An arginine on a helix of the YHS domain-containing protein offers binders both a positive charge and a long flank to lean against. Around it lie cysteine-rich loops, hydrophobic patches and other charged side chains. Here, an 84-residue helical minibinder is mutated against that surface. Every structure and binding outcome is a computer prediction, and none has been measured.

Target: METPICPACGCSLVRLGITNQKAVQHNHAGKQYWFCCKGCLELFITDPESCLTETAGLTVCPVCLAEKPVNATVIMDFNGKPVAFCRCPHCLDVFNKDPHYFIARLAWQTDYAGVFGENMGCCGK

Starting binder: GIEEKFDAFREFMKKHMPEEEEHIEKIMRRIRRSHHPMRIMKFHLLDVLHDSEELGVSLEEIEEMARALGFDVEEFYRDFAAQQ

At the start, the binder's helix 3 lies across the target's R15, L16 and F116. Helix 2 meets target C9 and E54, and helix 5 reaches target V115 and F116. Each variant is built on the best design so far, the working design, and compared with it.

What F43M does, basically, is leave predicted binding about where it was. In helix 3, the binder's phenylalanine rests against target C11, R15, L16, V115 and F116. Methionine keeps all but V115, along with a backbone hydrogen bond to R15. The ring seems dispensable, but the starting design stays.

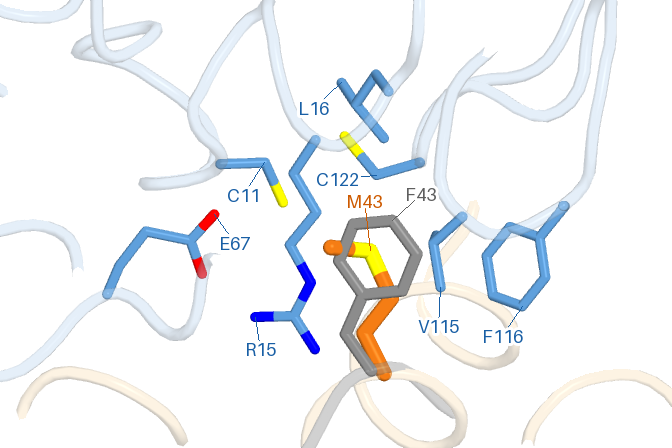
F43M beside target R15, L16, V115 and F116, with the old side chain in gray, the new one in orange and target residues in blue. Throughout, dashed lines are the polar contacts of just the one model drawn; the discussion ignores those that don't recur across predictions.

With R29D, the binder is expected to bind much as before. This helix 2 mutation replaces a salt bridge to target E54 with a pairing of like charges. The contacts don't explain why that costs so little, and the working design keeps R29.

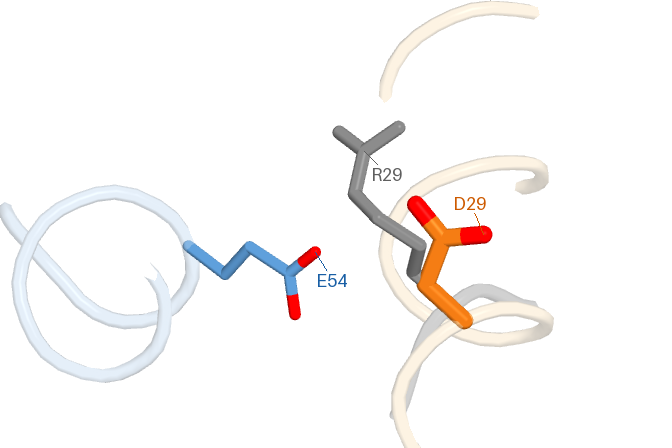
R29D next to target E54.

Against the target, the K26H and R33Q form is predicted to perform worse than the working design. In helix 2, histidine touches target E54 as lysine did. Glutamine keeps a hydrogen bond to the target's A8 backbone, but gives up arginine's hydrogen bond to S50, contact with C51 and salt bridge to E54. Those losses are a plausible cause, though neither mutation is tested alone.

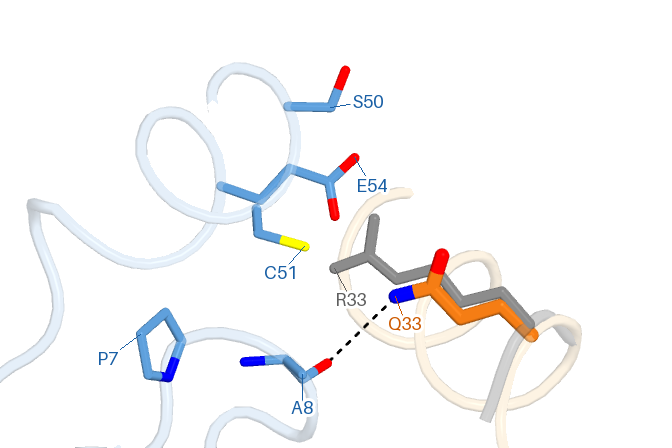
R33Q with target A8, S50, C51 and E54.

D47E yields a binder that is modelled to grip the target less firmly. Either acid at this helix 3 position forms a salt bridge with target R15, touches A66 and sits near the negative E67. The unchanged contacts don't explain the drop, though the longer chain may fit less comfortably.

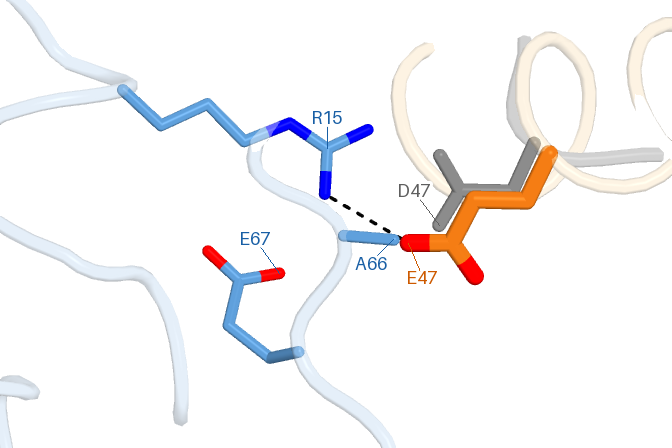
D47E among target R15, A66 and E67.

What F43L does is boost predicted binding, and it joins the working design. Leucine retains target C11, R15 and F116, including the backbone hydrogen bond to R15, while letting go of L16 and V115. Since it does better while touching less, its compact, branched shape may simply sit more easily here than the ring.

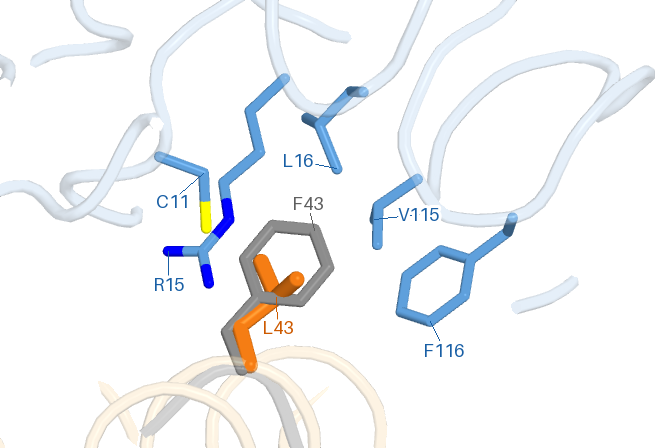
F43L with target C11, R15, L16, V115 and F116.

Given R39K and L43P, the binder is predicted to bind about as readily as before, so neither is kept. Lysine leaves target L16 and picks up C9, C36 and C123. Proline, usually awkward in a helix, touches only target R15. Elsewhere, binder K42 and L46 now reach target V115, so gains along helix 3 may offset the losses.

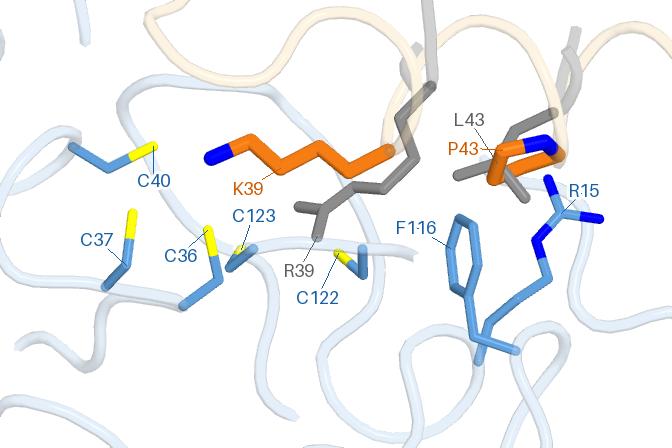
R39K and L43P near target R15, C36, F116 and C123.

The K26R form performs on a par with the working design in the prediction. The helix 2 lysine only grazes target T53 and E54, whereas arginine lies against E54 and hydrogen bonds to the backbones of E54 and A56. Such bonds may do little more than replace bonds to water, and K26 stays.

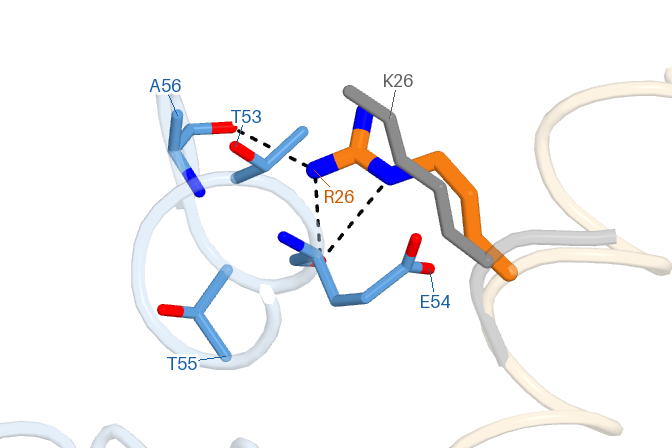
K26R alongside target T53, E54 and A56.

Combining K26H, R39W and D51W yields a binder with a weaker predicted grip. Histidine hydrogen bonds to target E54, and W39 spreads onto target M120, C123 and G124. In helix 3, W51 trades a salt bridge with target K68 for packing against A66, K68, C86 and C88. The added bulk may not repay the lost charge pair, but no single mutation can be blamed.

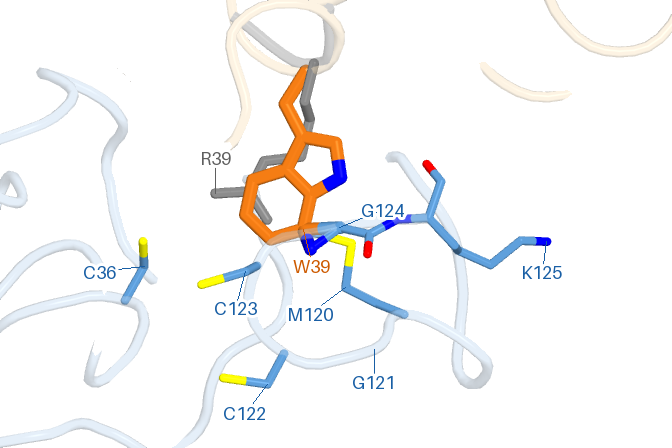
R39W by target M120, C122, C123 and G124.

What I2M, H23E and H35P do together is raise predicted binding, and all three are carried forward. Binder position 2 has no lasting contact either way, and position 23 stays against target P69. In the loop after helix 2, proline touches target G39 and C40, where histidine touched the target's G39 and L43. Proline may steady that loop, although its share of the gain is unknown.

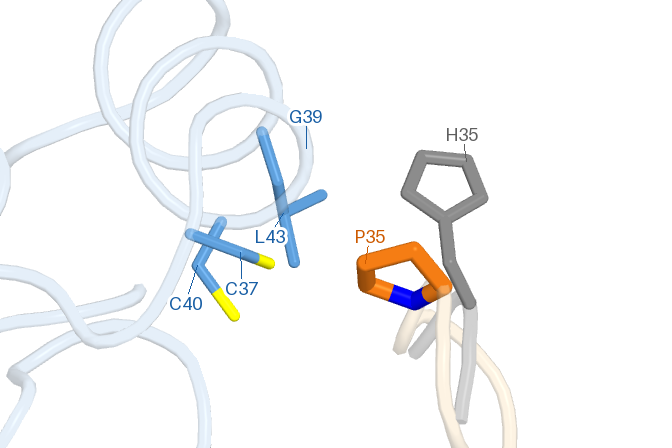
H35P facing target G39, C40 and L43.

With K26R on this new background, the binder is expected to bind about as before. This time lysine rests on target E54 and arginine merely brushes it. The backbone hydrogen bonds seen earlier do not return, which suggests they are no dependable anchor, and lysine remains.

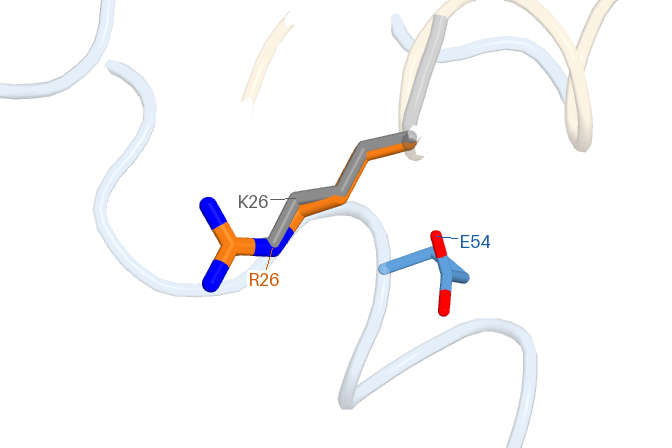
K26R near target E54.

Against the target, the L43Y form is predicted to perform far worse than the working design. Tyrosine keeps leucine's contacts with target C11, R15 and F116 and adds L16, so the contacts alone don't explain the fall. Phenylalanine was workable here, so a rigid ring tipped with a hydroxyl may be especially hard to accommodate.

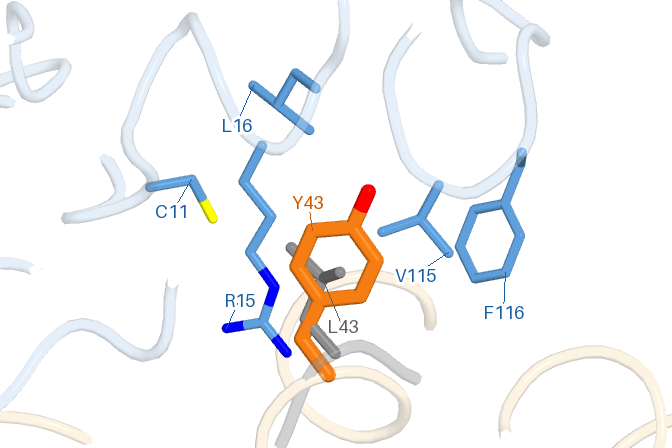
L43Y among target C11, R15, L16 and F116.

Pairing I40M with D79V yields a binder modelled to grip more firmly, and both enter the working design. Methionine in helix 3 touches target C9, as isoleucine did. In helix 5, valine replaces an acid lying against target F116 and also reaches V115, a sensible match for a greasy patch. Binder E20 also gains a salt bridge to target R87, and the credit cannot be divided between the mutations.

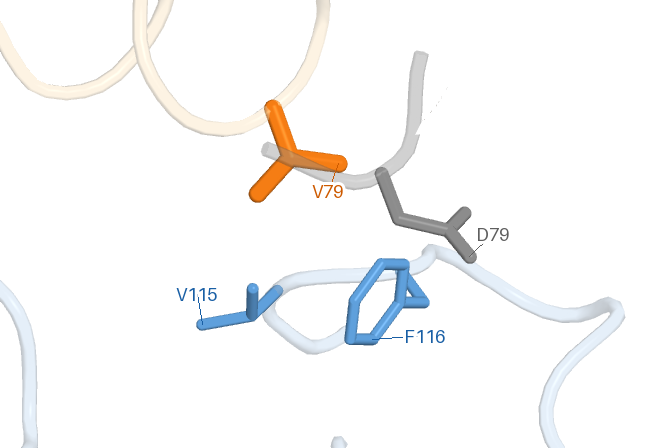
D79V against target V115 and F116.

The net effect of E23I, R33M and Q84M is to leave predicted binding about as it was. Binder positions 23 and 84 stay against target P69 and H90, respectively. M33 loses arginine's hold on target S50 and C51 and only skims the target's L43. A new salt bridge from binder D51 to target R87 may compensate, but the set is not adopted.

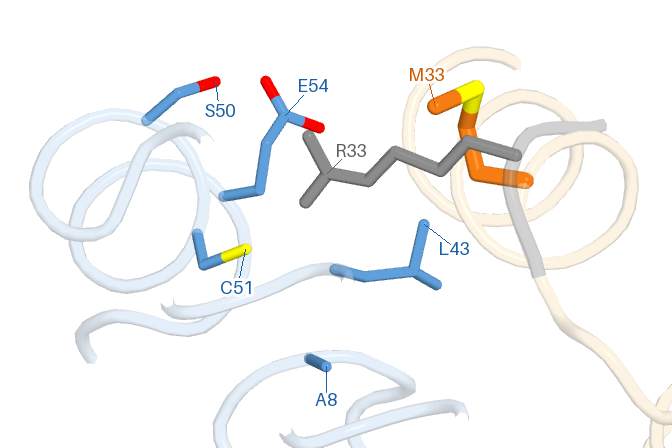
R33M with target L43, S50 and C51.

Carrying R39K, M40V and L43M, the binder is predicted to bind less readily. All three lie in helix 3: lysine loses target L16, valine shifts from target C9 to C11, and methionine adds target M120 and a backbone hydrogen bond to R15. Binder R30 also loses its hydrogen bond to the target's C9 backbone. A looser hold on C9 could matter, but the cause is not isolated.

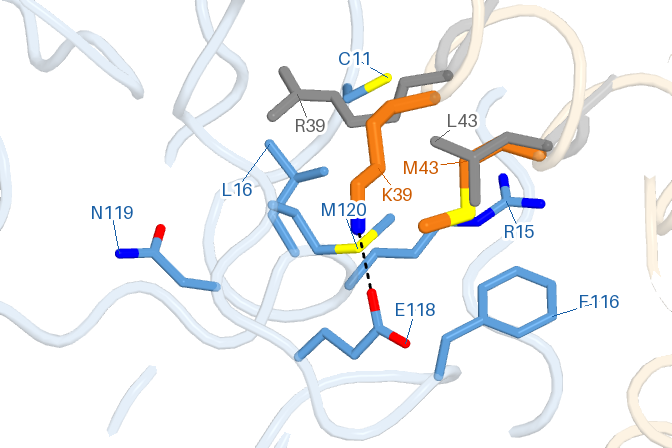
R39K and L43M beside target R15, L16, F116 and M120.

The E20R form comes out roughly level with the working design in predicted binding. This binder loop residue gives up its salt bridge to target R87 and puts a positive charge near target K68. A flexible loop may absorb the mismatch, and E20 is retained.

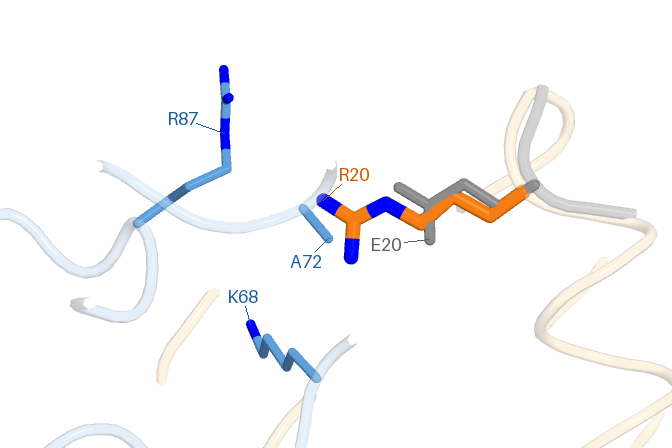
E20R near target K68 and R87.

D51E yields a binder expected to hold the target more firmly, and it becomes the working design. Aspartate already pairs with target K68, touches R87 and hydrogen bonds to the R87 backbone. Glutamate preserves all of that and adds a salt bridge to R87. Its extra methylene probably lets it reach both positive charges from helix 3.

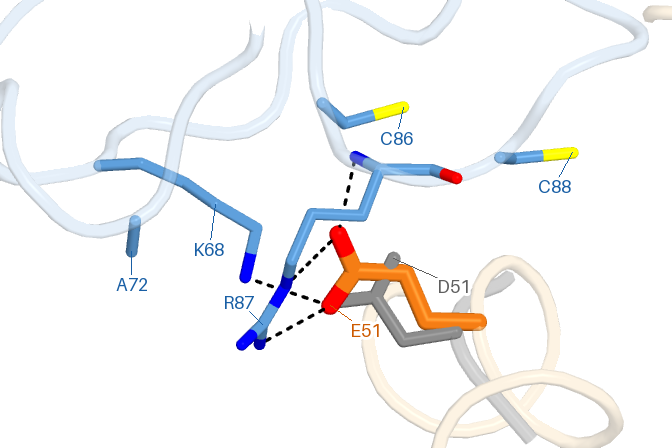
D51E with target K68 and R87.

What D47E does on this background is reduce predicted binding. Glutamate keeps the salt bridge to target R15 and the contact with A66, remains near E67, and even adds a bridge to K68. Again the contacts don't account for the loss, but two separate comparisons now favor the shorter aspartate.

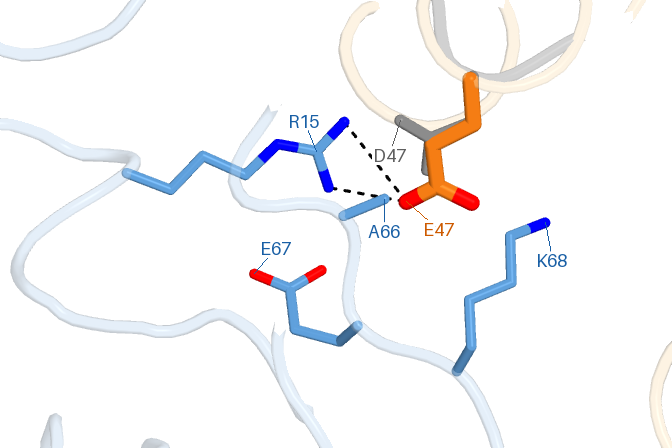
D47E among target R15, A66, E67 and K68.

The best design overall carries I2M, H23E, H35P, I40M, F43L, D51E and D79V. It is predicted to bind far better than the starting binder, and its interface is modelled with confidence.

Final binder: GMEEKFDAFREFMKKHMPEEEEEIEKIMRRIRRSPHPMRMMKLHLLDVLHESEELGVSLEEIEEMARALGFDVEEFYRVFAAQQ

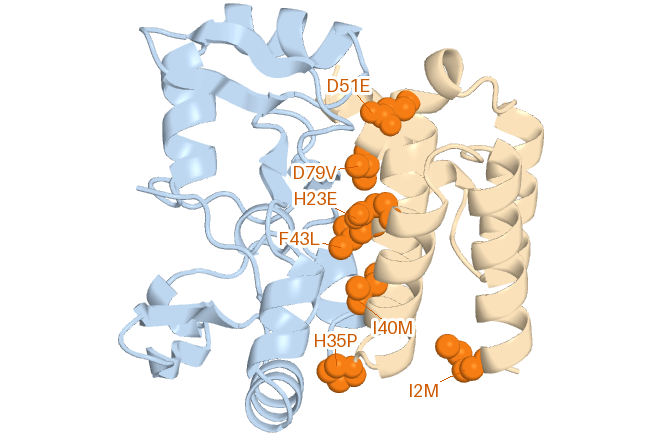
The final complex, with the target in pale blue, the binder in pale orange and side chains that differ from the start as orange spheres.

For this target, the predictions favor an interface built around binder helix 3, with acids of particular lengths: aspartate at 47 for target R15, and glutamate at 51 for target K68 and R87. At binder position 43, leucine does best against target R15 and F116. The predictions also favor proline at 35 by target G39 and C40, methionine at 40 on target C9, and valine at 79 on target V115 and F116, though each arrived with other mutations.

On helix 2, binder R30 and R33 supply hydrogen bonds to the target's backbone, although R30 is never varied and R33 changes only in combinations. Binder positions 20 and 29 tolerate even a charge reversal. The clearest things to avoid are tyrosine at 43 and glutamate at 47, with weaker evidence against tryptophans at 39 and 51. Extra contacts alone do not reliably improve predicted binding here, and a side chain's length, shape and charge all appear to need to suit the spot.